# Editing a minibinder against an orphan protein from Paraglaciecola

The target, an orphan protein from Paraglaciecola or possibly one domain of it: MKFLLGLMLSLTLFGAVADEGDVADAALIAELKQYCNDIAEEDGTGGQNLNTFLLECVNNELTNEGYQKVEKI

The starting minibinder: SPEEILEAKIAKRLINQIAYLIKKLFRIKNKLKDREKAERIIRILERILDYVEGNDLSLDELDFIIDILEIIYEIVDEMIKNN

Here is the predicted structure of the unmutated complex.
């Protein structure tokens, strides 16, 4: 079974659009946090502290969608 | 049964991933050069989601859906990258 791999990793290729990003609202951040938390539960954090993993995961998604990063979640 | 438990776990994971990708595409489609292609991909994903939600799929069928989703993710990544 190969379902644990490629689907999640390809989402990080989009960095260039994020430089001028909008400020994400609370609803979007909550959605991304839930998504990233689901990843942590299913795949683990790769040895990272959970809060560090979630911040990095949410910020990767935010920048991929053209939003500014956040300092904390 | 162990097989049914595994099948349900994989299906739940696919449902969550497909739903997330649909939501993501809805959020970004108006920013993409090829909005129409993004909208077509959304419709394809909605059909796949309905199929996975509406059927008890075997491991072989789930593996096939995973292969299709990997291709769709690659297409979406290219659309974003080339934007």
């Amino acid at each position: 079974m190969k379902f644990l791999l490629g689907l999640m990793l390809s989402l990080t290729l989009f960095g260039a659009v994020a430089d001028e990003g909008d400020v994400a609202d609370a609803a979007l951040i909550a959605e991304l946090k839930q998504y990233c938390n689901d990843i942590a539960e299913e795949d683990g954090t790769g040895g990272q502290n959970l809060n560090t993993f979630l911040l990095e995961c949410v910020n990767n998604e935010l920048t991929n969608e053209g939003y500014q990063k956040v300092e904390k979640i | 049964s162990p097989e049914e438990i595994l099948e349900a776990k994989i299906a739940k994971r696919l449902i969550n991933q497909i739903a997330y990708l649909i939501k993501k595409l809805f959020r970004i489609k108006n920013k993409l050069k090829d909005r129409e292609k993004a909208e077509r991909i959304i419709r394809i994903l909605e059909r796949i989601l309905d199929y996975v939600e509406g059927n008890d799929l075997s491991l072989d069928e789930l593996d096939f859906i995973i292969d299709i989703l990997e291709i769709i993710y690659e297409i979406v990544d290219e659309m974003i990258k080339n934007n």

All structures and binding effects described here were predicted by computation, not measured in a laboratory.

## Around the target's Tyr35 and Glu61

Round 1 gave the starting design, the initial reference, glutamate in place of Gln17, arginine in place of Lys24 and proline in place of Asp77. Its predicted binding was judged far worse, with no reliable pose. On the binder's first helix, Lys24 had formed a salt bridge to target Glu61, hydrogen-bonded to Asn64 and rested against Glu65. Arginine kept the charge but changed its geometry, while proline may have disrupted the third helix.

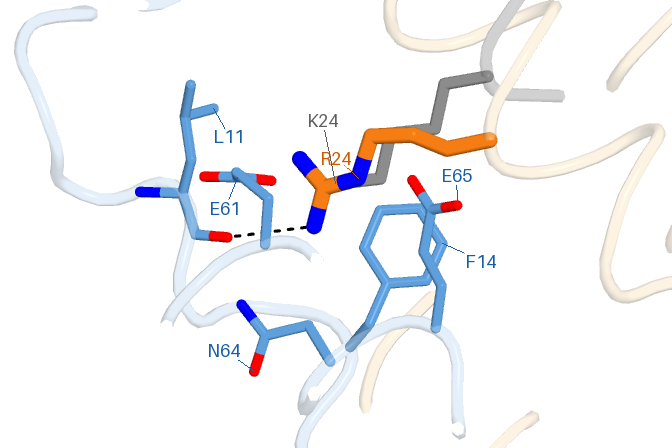
Arginine in place of Lys24 near target Glu61, Asn64 and Glu65, with the old side chain gray, the new one orange and target residues blue, as in all close-ups. Dashes in these pictures mark polar contacts in a single prediction; the text goes by what most predictions agree on, which may be fewer bonds.

Round 2 introduced asparagine in place of Tyr20, arginine in place of Ile28 and threonine in place of Leu59. Predicted binding was greatly weakened, and the variant could not be placed with confidence. Binder Tyr20 had lain against target Leu32, Tyr35 and Glu61, while Ile28 had touched target Glu65 and Leu59 target Met1. All three replacements were more polar, so lost hydrophobic packing was a plausible cause.

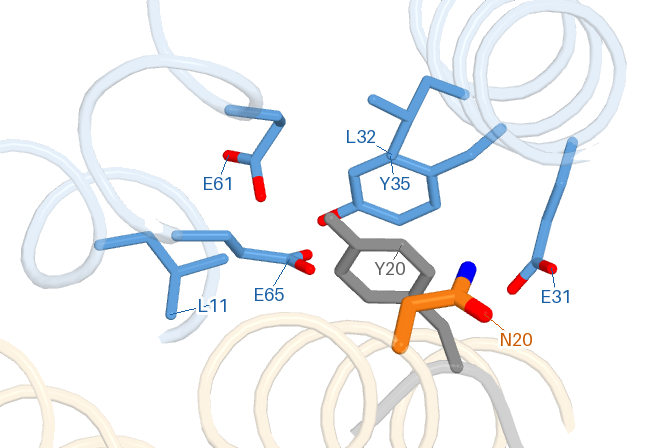
Asparagine in place of Tyr20 near target Leu32, Tyr35 and Glu61, with the variant laid onto the reference pose.

In round 3, phenylalanine in place of Tyr20, asparagine in place of Phe26 and phenylalanine in place of Tyr73 favorably shifted computed binding, and this variant became the reference. Binder Phe20 kept the packing against target Leu32, Tyr35 and Glu61 but lacked tyrosine's hydrogen bond to Glu61, against which binder Lys24 now also packed. The ring therefore seemed to matter more than the hydroxyl. Binder position 73 moved from target Leu7 to Leu9, position 26 remained out of contact, and a salt bridge to target Glu42 passed from binder Arg13 to Lys12. No single edit could be credited.

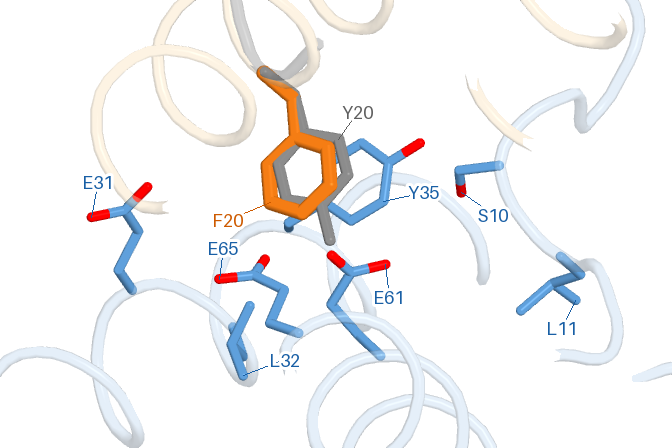
Phenylalanine in place of Tyr20 beside target Leu32, Tyr35 and Glu61.

Round 4 tried tyrosine in place of Phe20, histidine in place of Leu59 and glutamate in place of Asp60. The modelled association seemed to deteriorate. The hydrogen bond to target Glu61 returned, but binder Lys24 stopped packing against that residue, and His59 lost leucine's contact with target Phe3. Recovering a hydrogen bond was not enough to offset the other changes.

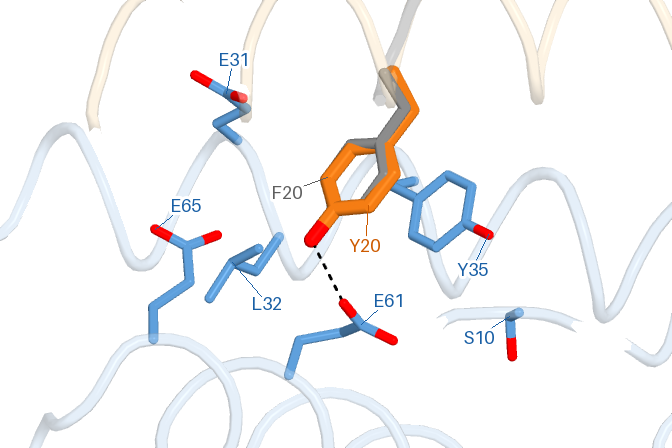
Tyrosine in place of Phe20 beside target Leu32, Tyr35 and Glu61.

## The flanks of the interface

Round 5 tested asparagine in place of Asp60 alone. This was expected to leave the complex about as stable as before, and the reference was retained. Binder Asp60 had only grazed target Met1, and asparagine made no lasting contact, suggesting that the charge contributed little. New contacts elsewhere, from binder Lys31 to the backbone of target Glu65 and from Ile80 to target Asn64, brought no clear benefit.

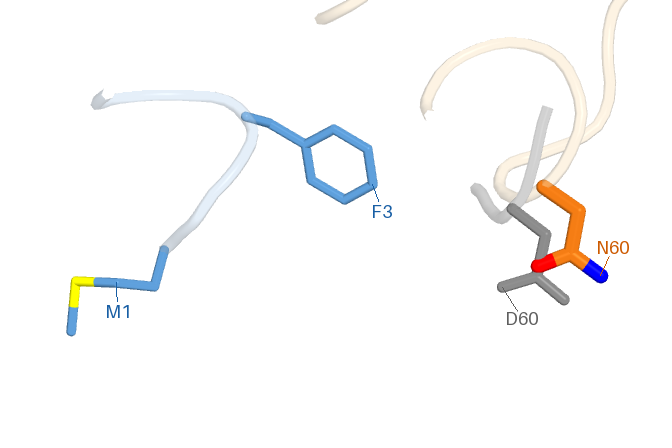
Asparagine in place of Asp60 near target Met1 and Phe3.

Round 6 combined arginine in place of Gln17, valine in place of Phe20, alanine in place of Arg27 and histidine in place of Asp60. Predicted binding was judged worse. The pose shifted, with binder Arg17 leaving glutamine's partner, target Leu7, to form a salt bridge with Glu61. Binder Val20 and Ala27 lost touch with the target, giving up the ring's packing and Arg27's salt bridges to target Glu31 and Glu65. The new contacts apparently could not repay those losses.

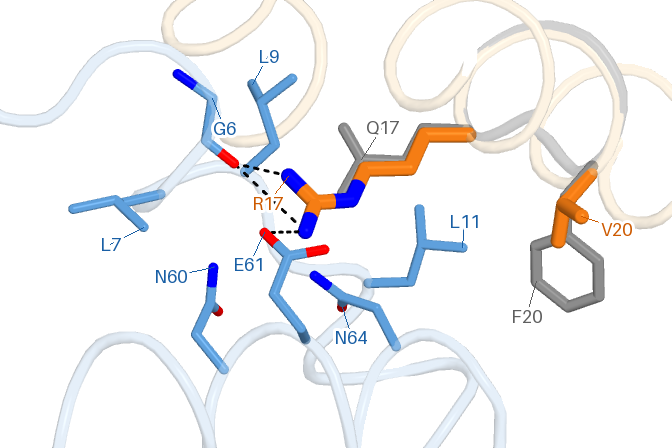
Arginine in place of Gln17 and valine in place of Phe20 near target Leu7, Leu9, Glu61 and Asn64, with the old binder laid onto the new pose.

When round 7 introduced arginine in place of Lys24, aspartate in place of Lys31, serine in place of Phe73 and arginine in place of Lys81, predicted binding was sharply weakened. No dependable pose emerged. Binder Lys31 had paired with target Asp22, so aspartate would have put like charges together, and serine removed the ring that had met target Leu9. Arginine at binder position 24 again accompanied a large loss without being isolated.

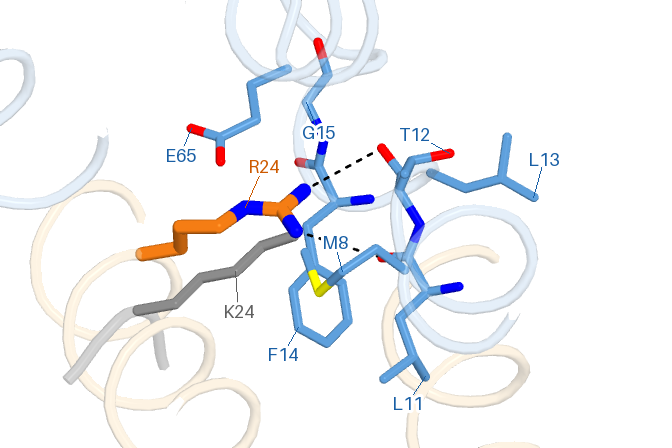
Arginine in place of Lys24 near target Leu11, Phe14 and Glu65.

In round 8, glutamate in place of Arg27, glutamate in place of Leu59 and proline in place of Leu69 shifted computed binding very unfavorably, leaving the pose uncertain. Binder Arg27 had lain on target Leu28 while pairing with Glu31 and Glu65, which would probably repel a glutamate. Binder Leu69 had made no steady contact, but proline there could have broken the third helix.

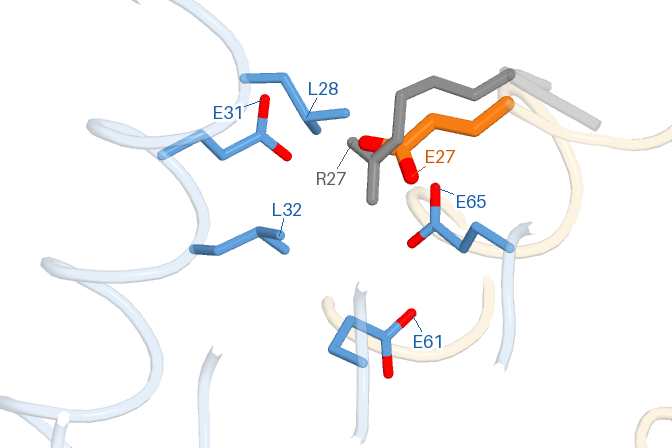
Glutamate in place of Arg27 near target Leu28, Glu31 and Glu65, with the variant laid onto the reference pose.

## The middle of the binder's first helix

Round 9 brought arginine in place of Phe20, isoleucine in place of Phe73 and lysine in place of Asp77. The modelled association seemed to deteriorate severely, and no pose was trustworthy. Although acidic residues lay near binder position 20, a flexible, charged arginine was probably a poor substitute for a flat ring against target Leu32 and Tyr35. The binder's aromatic contact with target Leu9 was removed at the same time.

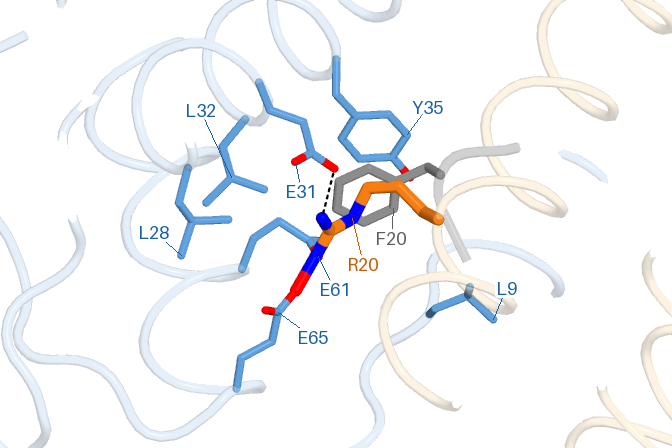
Arginine in place of Phe20 near target Leu32, Tyr35 and Glu61.

Round 10 again used arginine in place of Phe20 and lysine in place of Asp77, now with proline in place of Glu70. These edits were expected to weaken the complex greatly. The pose was unresolved even with binder Phe73 intact. That cast further suspicion on the shared edits, although proline could independently have distorted the helix where binder Glu70 met target Leu7.

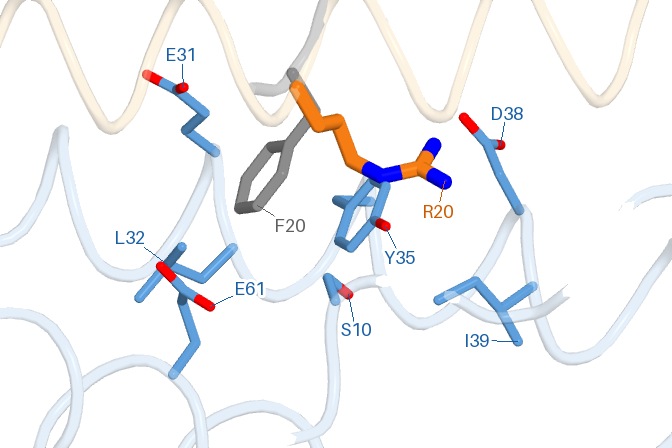
Arginine in place of Phe20 near target Leu32, Tyr35 and Glu61, with the variant laid onto the reference pose.

Round 11 made a single edit, threonine in place of Lys24. Predicted binding was judged far worse, and no convincing pose remained. This tied the loss to one position. Lysine's long chain had packed against target Glu61 and Glu65, while its charged tip engaged Glu61 and Asn64. Short, neutral threonine presumably could do neither. The earlier arginine variants hinted that charge alone might not suffice.

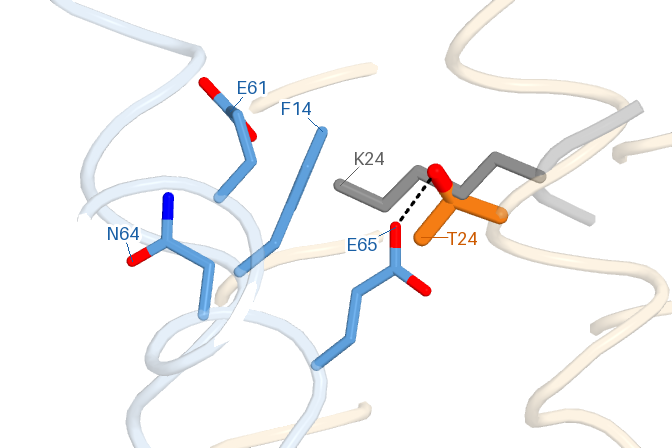
Threonine in place of Lys24 near target Glu61, Asn64 and Glu65.

Round 12 introduced leucine in place of Ile10, alanine in place of Phe20, asparagine in place of Leu69 and serine in place of Asp77. Computed binding was heavily weakened, without a credible pose. Leucine was a conservative change where binder Ile10 had met target Phe3 and Leu5. Alanine was a likelier culprit, since its methyl group could hardly cover target Leu32 and Tyr35.

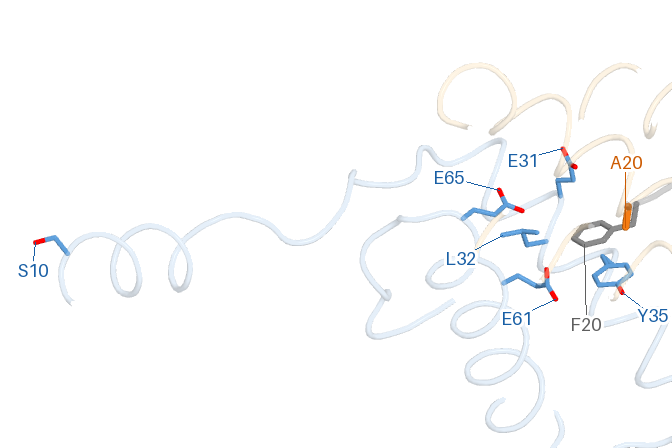
Alanine in place of Phe20 near target Leu32, Tyr35 and Glu61.

In round 13, tyrosine in place of Lys9, glycine in place of Lys24 and tryptophan in place of Glu70 moved predicted binding strongly in the unfavorable direction. The binder's placement became unreliable. Glycine removed the side chain that round 11 had shown to matter, which could have been enough. The value of a larger ring at binder position 70, beside target Leu7, therefore remained unknown.

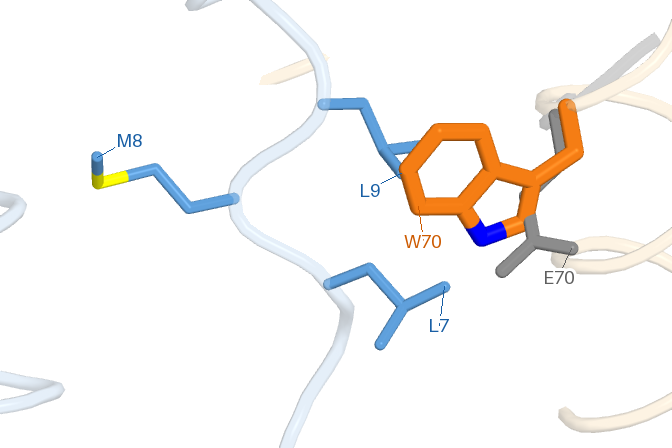
Tryptophan in place of Glu70 near target Leu7, Met8 and Leu9, with the variant laid onto the reference pose.

Round 14 tested valine in place of Ala19 alone. The modelled association seemed to improve, and the variant became the reference. Neither side chain made steady contact with the target, so direct contacts did not explain the gain. Elsewhere, binder Arg13 took back the salt bridge to target Glu42 from Lys12, and binder Lys31 hydrogen-bonded to the backbone of target Glu65. Valine may have adjusted the binder's own packing.

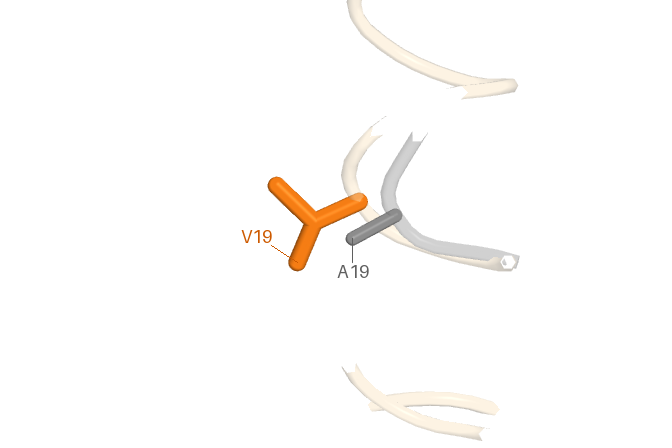
Valine in place of Ala19, with no target residue close enough to be drawn.

## The target's Glu42 and the binder's third helix

Round 15 combined lysine in place of Arg13, glycine in place of Lys24, methionine in place of Leu59 and leucine in place of Asp63. The set was expected to weaken the complex drastically and yielded no secure pose. Binder Arg13 had paired with target Glu42 and Asp43, and binder Asp63 with target Lys2. Leucine could not keep the latter bridge, but the removal of binder Lys24 again obscured the effects of the other edits.

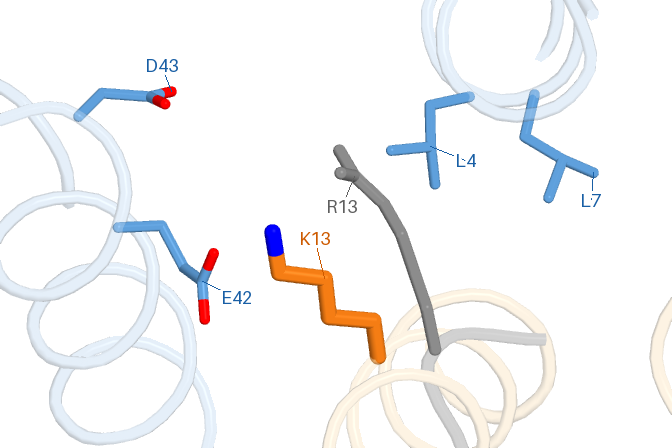
Lysine in place of Arg13 near target Glu42 and Asp43.

Round 16 tried aspartate in place of Asn30, leucine in place of Lys37, isoleucine in place of Leu69 and aspartate in place of Glu74. Predicted binding was judged better, and all four edits entered the reference. Binder Ile69 now brushed target Leu7, Asp74 lost a faint contact with target Leu9, and positions 30 and 37 stayed clear of the target. The unedited binder Gln17 gained packing and a hydrogen bond with target Tyr35. The benefit may thus have been indirect, and could not be assigned to one edit.

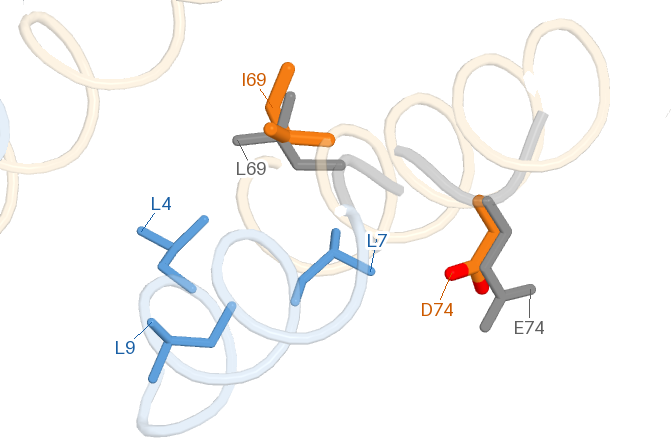
Isoleucine in place of Leu69 and aspartate in place of Glu74 near target Leu4, Leu7 and Leu9.

When round 17 introduced methionine in place of Phe20, tryptophan in place of Arg27 and leucine in place of Asp63, predicted binding was greatly weakened. No pose could be assigned with confidence. Methionine was hydrophobic but lacked the flat face that had met target Tyr35, and tryptophan could not form salt bridges with target Glu31 and Glu65. Generic hydrophobic bulk seemed a poor replacement for matched shape and charge.

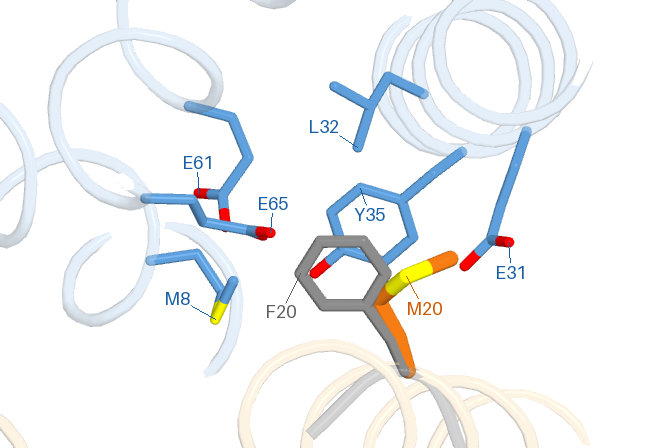
Methionine in place of Phe20 near target Leu32, Tyr35 and Glu61, with the variant laid onto the reference pose.

In round 18, glutamate in place of Arg13, isoleucine in place of Leu32, leucine in place of Ile66 and methionine in place of Phe73 shifted computed binding very unfavorably. Binder Glu13 sat close to target Glu42, probably meeting repulsion where arginine had formed salt bridges with Glu42 and Asp43. Binder position 66 lost its packing on target Leu4, and position 73 slid from target Leu7 and Met8 to Leu9. Binder Gln17 also lost its hold on target Tyr35.

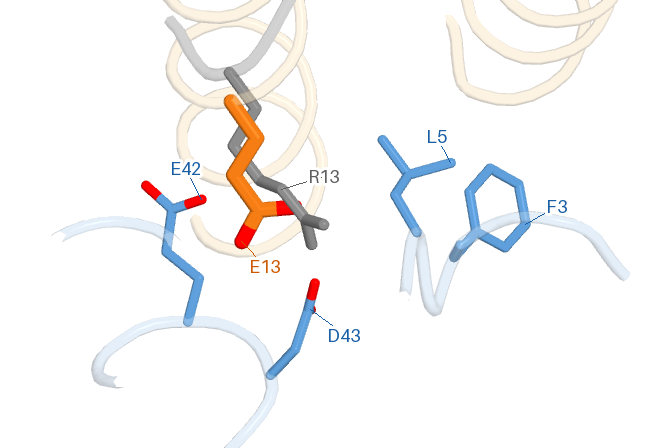
Glutamate in place of Arg13 near target Glu42 and Asp43.

Round 19 brought leucine in place of Glu70, valine in place of Ile80 and phenylalanine in place of Asn83. The modelled association seemed to deteriorate greatly. Binder Leu70, though more hydrophobic, lost glutamate's contact with target Leu7. The shorter Val80 still reached target Asn64 but no longer Ala16 or Val17. Binder Phe83 lay against target Glu65, giving up asparagine's hydrogen bond to the backbone of Val17. Together, these changes appeared to loosen the third helix's grip.

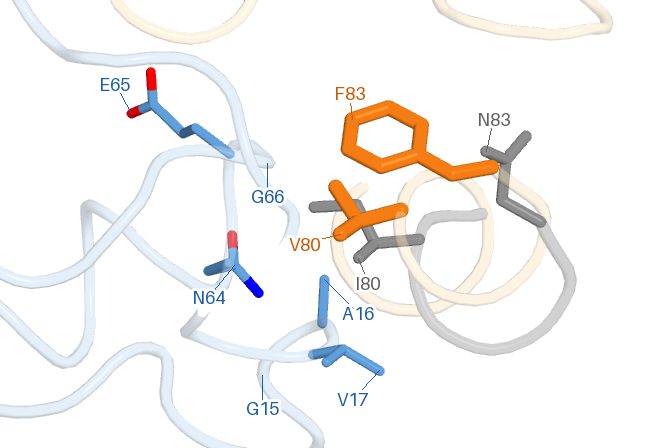
Valine in place of Ile80 and phenylalanine in place of Asn83 near target Ala16, Val17, Asn64 and Glu65.

## The interface as a whole

The best design was the reference from round 16, which carried the edits of rounds 3, 14 and 16. It had a confidently modelled interface and was predicted to bind far better than the start.

Its sequence: SPEEILEAKIAKRLINQIVFLIKKLNRIKDKLKDRELAERIIRILERILDYVEGNDLSLDELDFIIDIIEIIFDIVDEMIKNN

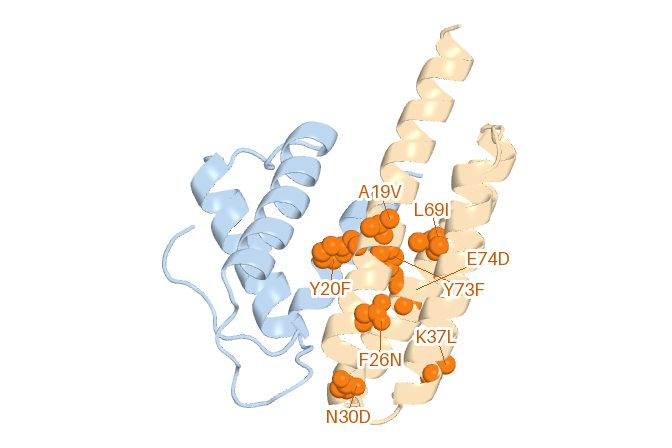
The whole final complex, with the target pale blue, the binder pale orange and the side chains that differ from the start as orange spheres.

The predictions favored a first helix with an aromatic ring framed by positive charges. Binder Phe20 covered target Leu32, Tyr35 and Glu61, helped by Gln17 at Tyr35. Binder Arg13 paired with target Glu42 and Asp43, Lys24 with Glu61, Arg27 with Glu31 and Glu65, and Lys31 with Asp22. The evidence was firmest for Lys24, the only one of these edited alone.

On the third helix, the predictions favored Ile66, Glu70 and Phe73 packed against target Leu4, Leu7 and Met8, with Ile80 and the terminal Asn83 holding the loop around target Val17. Positions with little or no target contact were also worth editing, as Val19 showed.

The predictions disfavored shortening binder Lys24 and, on the less certain evidence of combined edits, removing the ring at position 20, putting acids opposite the target's acidic residues, placing proline within the third helix and trading matched polar contacts for hydrophobic bulk.